Student: The target is a CheW-like domain-containing protein from unclassified Nitrosomonadales: MAESNAWILDFGQHFTAAVGAREVLHLLDVHSTFLVPCTPKYCNSVVAWRDRLLPVMDMASRLGGMTQQAKFIAVVGYQQRRGEYPQFGALLLSSPPLQATVNDEQACKLPENAQVWNGLAMACFDFHGEAVPVLDINRLFNTAPISA

The starting nanobody, numbered sequentially, is: EVQLLESGGGLVQPGGSLRLSCAASGRTLSEYSIGWFRQAPGKGREFVATITWRGDITYYGDSVKGRFTISRDNSKNTAYLQMNSLRAEDTAVYYCAARYPFNIYRYSEEAYDYWGQGTQVTVSS

Here is the predicted structure of the unmutated complex.
């Protein structure tokens, strides 16, 4: 039975989702971000990391909620295709990531009331009886926002 | 939005039983994990019990474990809290609450988005 390590991320406003363990590169305490004009409200700032400026995604705002006070920033990495140049982004978090081990038998369908995750989640797994979506980070940072 | 209405509260003697109901409207209850909380006068809300959205797993607060049973009947769009062996310290307003299945923080009242108005349970000699 294959097992994978994941991080469960808390975006605030009761939104939680998972990413693969290797997709989270650093956890930063919340500090100064810089607004970028003419950008969507849910991704209107950047943060400095290792000589880079990373877009900062407010998932709670993107999913139609109100922004809660973030306490952490997760730096995430992704590739559009294997072997290509890696790209990086940042996610606002309300609490530290929770480590989880997931196996194939935990796979589940997204609940009917989880349409907010359509187009953003690539999978779902059962974690202690709840349905946790797995984010597609590449799609998240490279796709236009989902209309309500 | 799901709307929740509790019923079944009342006055009961110690050692007695009550069954609380939580009827849902607006949305089907099967889309949510359901919790019960209670609040005694002058105290904060205390977690009592929760049942997952599929109904396959239940969790209980230590003070009620073994005496209370949470259940759900999706055909009636209703959740239940069976309370046996009631004690004076069980006196409280009991609230039904609904939480999205993708929110894993089941013990905290902050995790629940939708709340009923509450039903009073009084256990008195």
């Amino acid at each position: 039975m294959a097992e994978s390590n994941a991080w469960i991320l808390d975006f605030g406003q009761h939104f939680t989702a998972a990413v693969g363990a290797r997709e989270v590169l650093h956890l930063l305490d919340v500090h100064s971000t810089f607004l970028v004009p003419c950008t969507p409200k849910y991704c209107n700032s950047v943060v400095a990391w290792r000589d880079r400026l990373l877009p900062v995604m407010d998932m709670a705002s993107r999913l139609g909620g109100m922004t809660q006070q973030a306490k952490f920033i997760a730096v995430v990495g992704y590739q559009q295709r294997r072997g290509e140049y890696p790209q990086f982004g940042a996610l606002l978090l309300s609490s530290p990531p929770l480590q989880a081990t997931v196996n194939d038998e935990q796979a589940c369908k997204l609940p009917e009331n989880a349409q907010v995750w359509n187009g953003l989640a690539m999978a779902c797994f059962d974690f202690h009886g709840e349905a946790v979506p797995v984010l597609d980070i590449n799609r998240l940072f490279n796709t236009a926002p989902i209309s309500a | 939005e799901v709307q929740l209405l509790e019923s079944g509260g009342g006055l009961v003697q110690p050692g007695g039983s009550l069954r609380l109901s939580c009827a849902a409207s607006g949305r089907t209850l099967s889309e949510y994990s359901i919790g019960w909380f209670r609040q005694a006068p002058g105290k904060g809300r205390e977690f009592v019990a929760t049942i997952t959205w599929r109904g396959d797993i239940t969790y209980y607060g230590d003070s009620v474990k073994g005496r209370f049973t949470i259940s759900r009947d999706n055909s009636k769009n209703t959740a239940y809290l069976q309370m046996n062996s009631l004690r004076a310290e069980d006196t409280a307003v009991y609230y039904c609450a609904a939480r999205y299945p993708f929110n894993i923080y089941r013990y905290s009242e902050e995790a629940y988005d939708y709340w009923g108005q509450g039903t009073q349970v009084t256990v008195s000699s």

Tutor: Every structure and binding outcome here is computed, not measured in an experiment.

Student: The first mutant is Y59→K in CDR2, where the tyrosine hydrogen-bonds to the backbone of target H128. Is it a predicted upgrade?

Tutor: No, a large downgrade. No reliable pose emerges. Losing that bond may matter, but the contacts cannot confirm it.

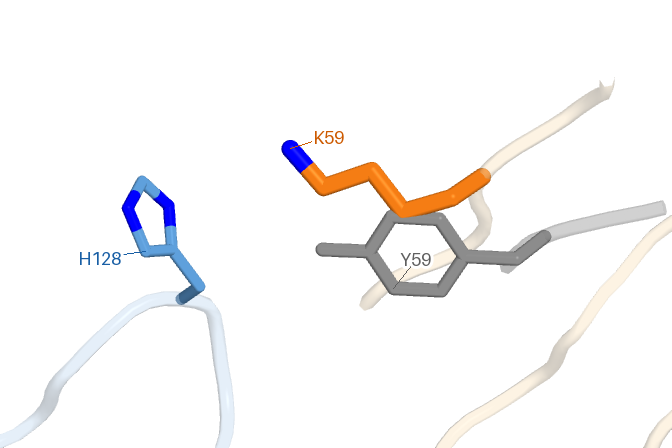
Y59→K beside target H128, with the old side chain gray, the new one orange and target residues blue. Each close-up shows one of several predicted models, with close polar atoms joined by dashes; the discussion ignores those that don't recur across predictions.

Student: Is the binder improved by E110→S? This CDR3 glutamate has no lasting target contact.

Tutor: It appears not; predicted binding hardly changes, despite a new hydrogen bond from the serine's backbone to target H14. The start remains our template.

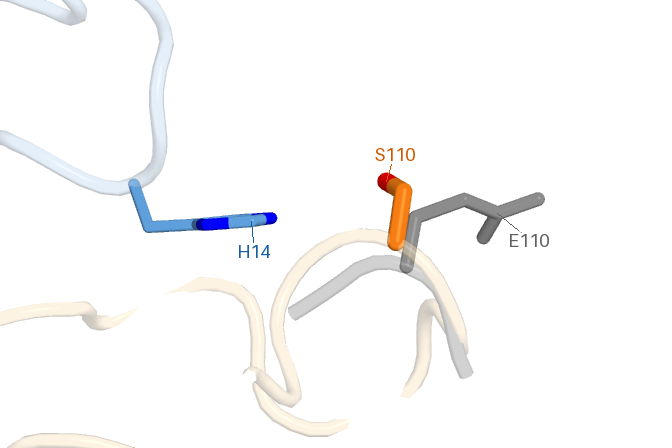
E110→S beside target H14.

Student: Binder Y112, in CDR3, also lacks a stable contact. What is expected of Y112→M?

Tutor: Decline, and a steep one, with no convincing pose. Perhaps the tyrosine supports the loop's shape from within the nanobody.

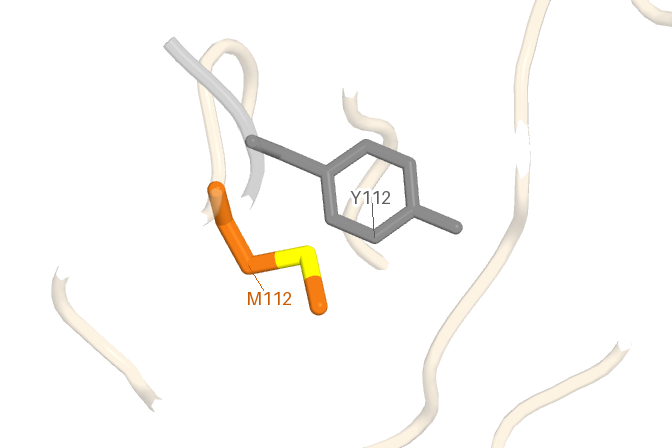
Y112→M, with no target residue near enough to draw.

Student: Binder D113, in CDR3, hydrogen-bonds to target H14 and rests against it. Is D113→A a modelled upgrade?

Tutor: Yes, and it becomes the template. Alanine still touches H14, while binder N103 gains a hydrogen bond to H14's backbone and the backbone of binder A111 also bonds to H14. Removing the carboxylate may let the loop settle better around the histidine.

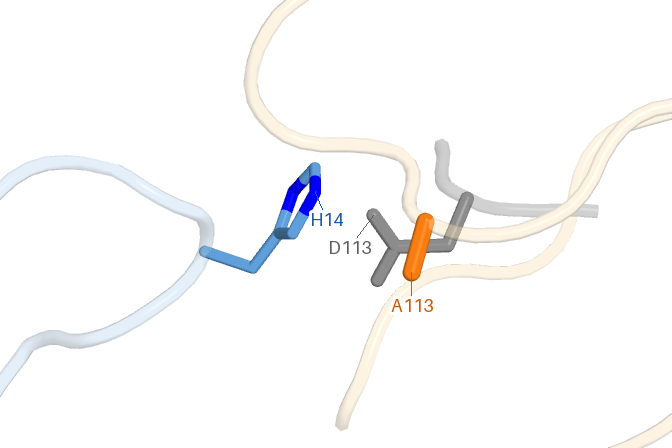
D113→A beside target H14.

Student: Does Y32→R with Y112→G improve the binder? Y32, in CDR1, grazes target N113, and Y112 now grazes target H14.

Tutor: It appears not; predicted binding is far worse, and the pose is uncertain. Both rings may brace the loops, but the swaps cannot be judged separately.

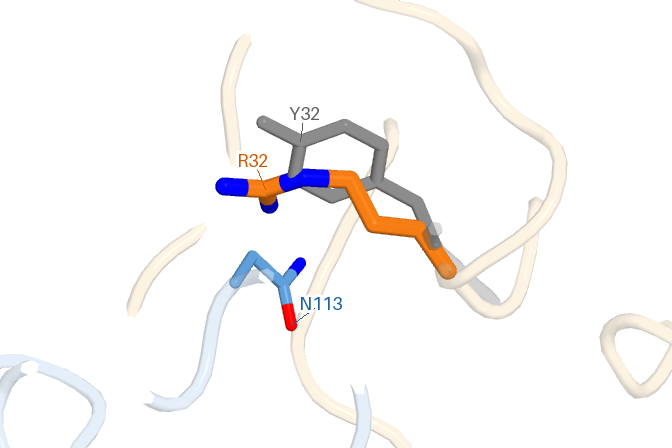
Y32→R near target N113, with the mutant laid onto the earlier design's pose.

Student: Binder N103, in CDR3, lies against target H14 and bonds to its backbone. A verdict on the predicted effect of N103→G?

Tutor: Decline, a severe one, leaving no dependable pose. Glycine removes the contacting side chain and probably makes the loop too flexible.

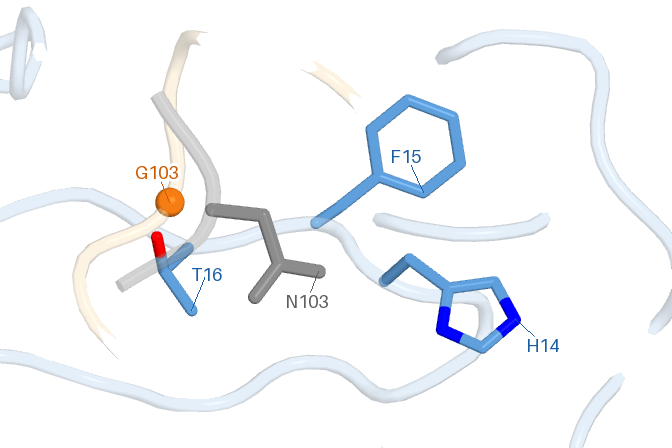
N103→G with target H14, F15 and T16.

Student: G55 in CDR2 makes no consistent target contact. Is G55→R an upgrade on the template?

Tutor: Yes, a predicted upgrade, and we keep it. Arginine forms a salt bridge with target D126, and binder R54 now packs against target C108 and D126. Binder W53 loses a bond to target G129, and a few other contacts slip, but the charge pairing probably outweighs that.

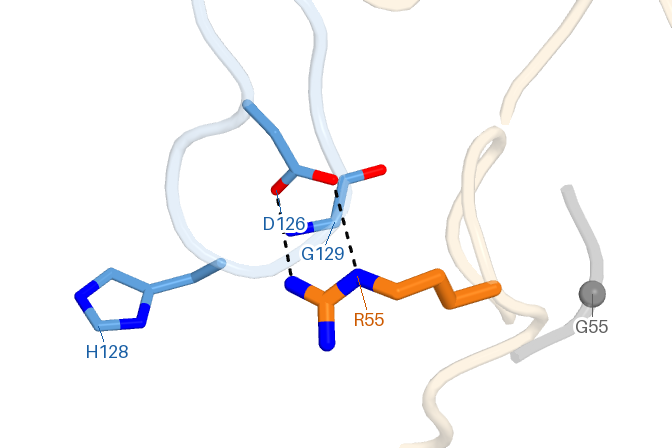
G55→R with target D126, H128 and G129, the old binder laid onto the new pose.

Student: Is the binder improved by F102→Y with N103→Y? In CDR3, F102 nestles against target F15, A114, W117 and P133, its backbone bonding to T16. N103 touches target H14.

Tutor: It appears so in the prediction, and both enter the template. Y102 keeps those contacts and adds a backbone-to-backbone bond with target T16. Y103 hydrogen-bonds to target D10 and spreads over D10, H14, F15 and T16, while binder I104 also engages T16. Broader coverage of that strand plausibly helps, though neither swap can take the credit alone.

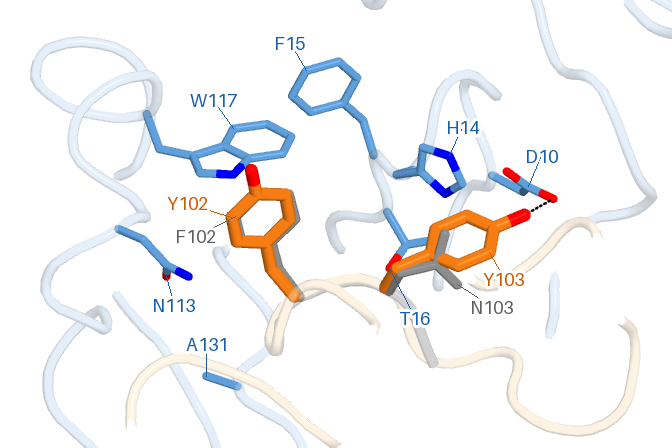
F102→Y and N103→Y with target D10, H14, F15, T16, N113, W117 and A131.

Student: E31 in CDR1 leans on target N113 and bonds to it through its own backbone. What is the expected consequence of E31→L?

Tutor: None to speak of, so E31 stays. Leucine keeps both contacts, which suggests they don't depend on charge.

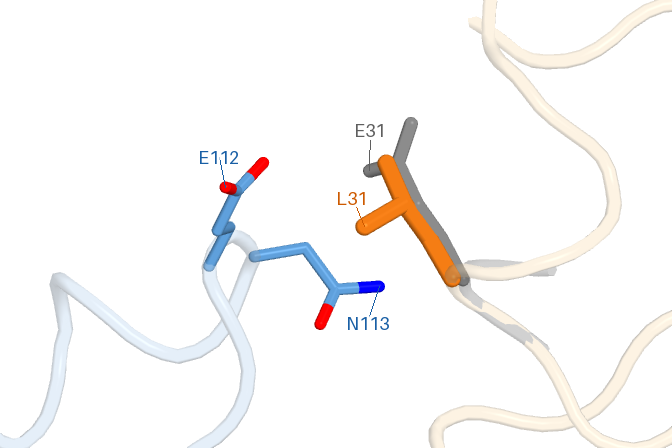
E31→L with target E112 and N113.

Student: R27 in CDR1 only brushes target N113. Is R27→Q a computed upgrade?

Tutor: No, a sideways move, and the template stands. Glutamine makes no lasting contact, but there was little to lose.

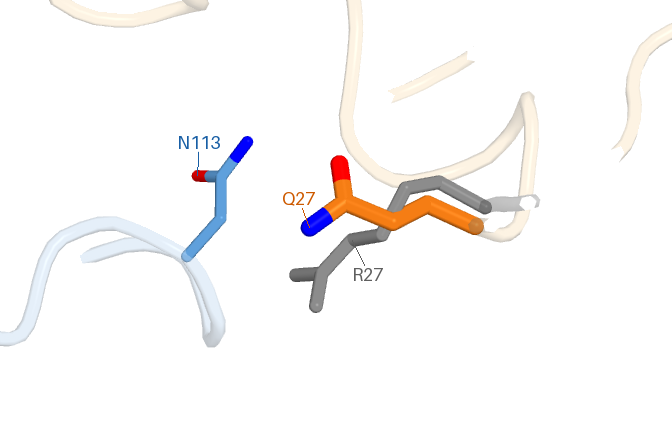
R27→Q near target N113.

Student: R54 in CDR2 touches target C108, D126 and G129, with a salt bridge to D126 and a backbone bond to G129. Does R54→K improve things?

Tutor: It appears not; predicted binding is about level, and R54 stays. Lysine loses the salt bridge and the C108 contact but keeps the rest. Its retained charge, with binder R55 next door, may be enough.

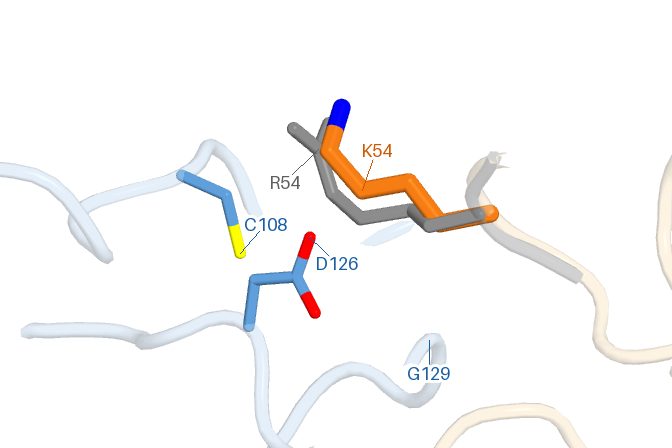
R54→K with target C108, D126 and G129.

Student: Binder Y102 sits against target F15, A114, W117 and P133, its backbone bonded to T16. A verdict on the modelled effect of Y102→H?

Tutor: Decline. Histidine keeps F15, A114 and the T16 bonds, and adds a bond to target H14's backbone, but loses W117 and P133. The smaller, more polar ring probably fills this hydrophobic pocket less well.

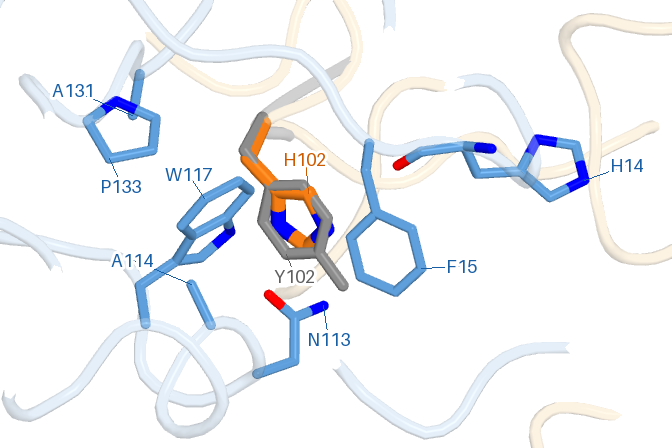
Y102→H with target H14, F15, N113, A114, W117, A131 and P133.

Student: Is R27→E with Y112→F an upgrade? Binder R27 skims target N113, and binder Y112 skims target H14.

Tutor: No, a predicted downgrade. E27 has no stable contact, and F112 still only skims H14. Elsewhere packing shifts, with binder R54 no longer lying against target C108 and D126. The reversed charge or the missing hydroxyl could be responsible; the contacts don't say which.

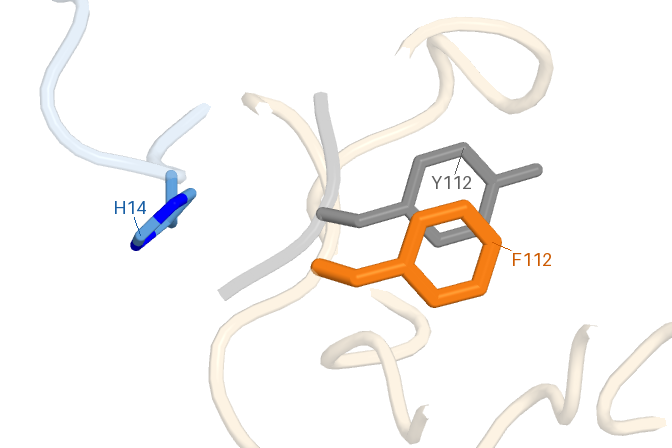
Y112→F near target H14.

Student: Back at the F15, A114, W117 and P133 pocket on the target, is the binder improved by Y102→L?

Tutor: It appears not; predicted binding worsens sharply. Leucine touches only target A114 and A131, the T16 bonds vanish, and binder Y103 picks up target F127 and V132. Hydrophobicity alone seems insufficient to seat the loop.

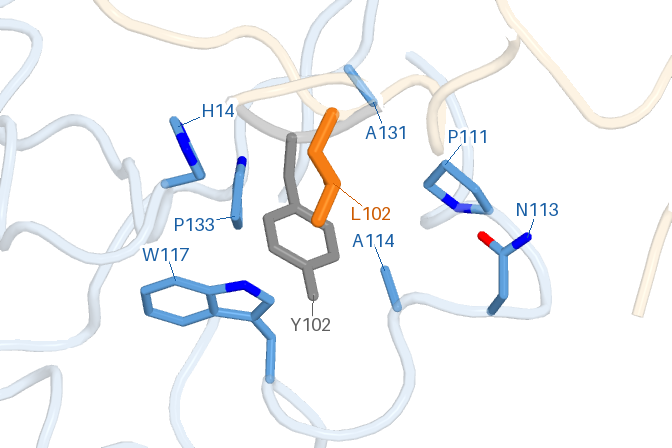
Y102→L with target H14, P111, N113, A114, W117, A131 and P133.

Student: And, what is predicted when Y102→V replaces that same pocket-filling ring?

Tutor: Decline, again large. Valine touches only target P111, and binder A111 and A113 lose hold of target H14. It is probably too short to reach into the pocket.

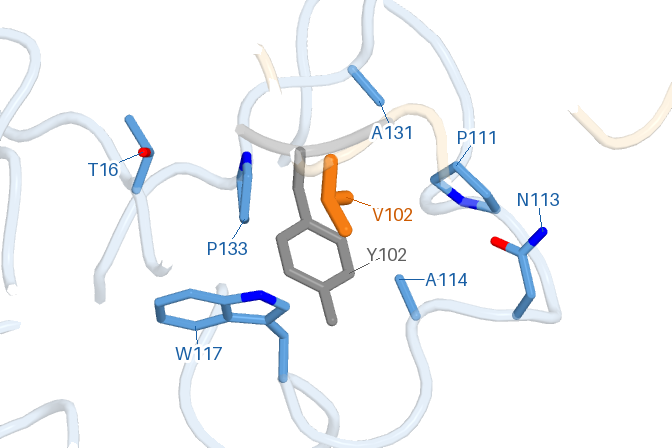
Y102→V with target T16, P111, N113, A114, W117, A131 and P133.

Student: Is Y59→L with Y102→R an upgrade? Binder Y59 now scarcely meets target H128, while Y102 occupies the pocket.

Tutor: No, a large predicted downgrade. L59 has no steady contact, and R102 abandons the pocket to lie against target H14 and bond to its backbone. A charged group likely suits the pocket poorly, though the swap at 59 may contribute.

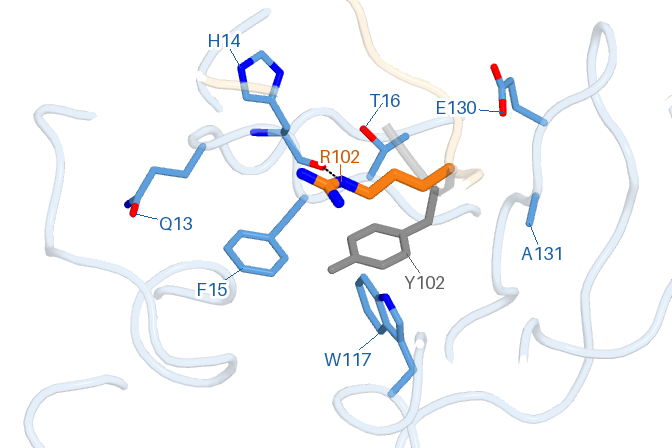
Y102→R with target Q13, H14, F15, T16, W117, E130 and A131.

Student: Which design is best overall?

Tutor: The template carrying G55→R, F102→Y, N103→Y and D113→A. It is predicted to bind far better than the start, with a confidently modelled interface.

Its sequence is: EVQLLESGGGLVQPGGSLRLSCAASGRTLSEYSIGWFRQAPGKGREFVATITWRRDITYYGDSVKGRFTISRDNSKNTAYLQMNSLRAEDTAVYYCAARYPYYIYRYSEEAYAYWGQGTQVTVSS

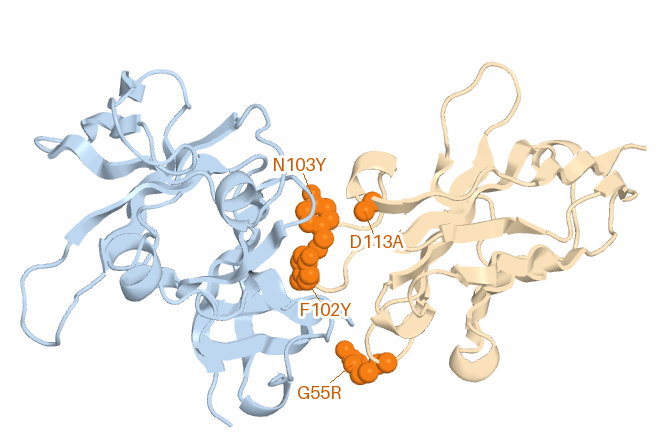
The final complex, with the target pale blue, the binder pale orange and side chains that differ from the start as orange spheres.

Student: So what does this target want from a binder?

Tutor: The predictions favor a large aromatic ring at binder 102, tyrosine in the best design, against target F15, A114, W117 and P133, with its backbone bonded to T16. Beside it they favor tyrosine at 103, reaching target D10, though that swap only appears paired. At binder 113, alanine suits target H14 better than aspartate, and arginine at 55 complements target D126.

Other binder contacts are present but untested by swaps: S33 and R99 with target E130, W53 and P101 with target P111 and A131, and I104 with target I8 and F127. Binder positions 27, 31, 54 and 110 each tolerate a single swap without gain.

The predictions argue against small, aliphatic or charged side chains at binder 102, glycine at 103, and replacing Y59 or Y112, even though those tyrosines hardly touch the target in the best design.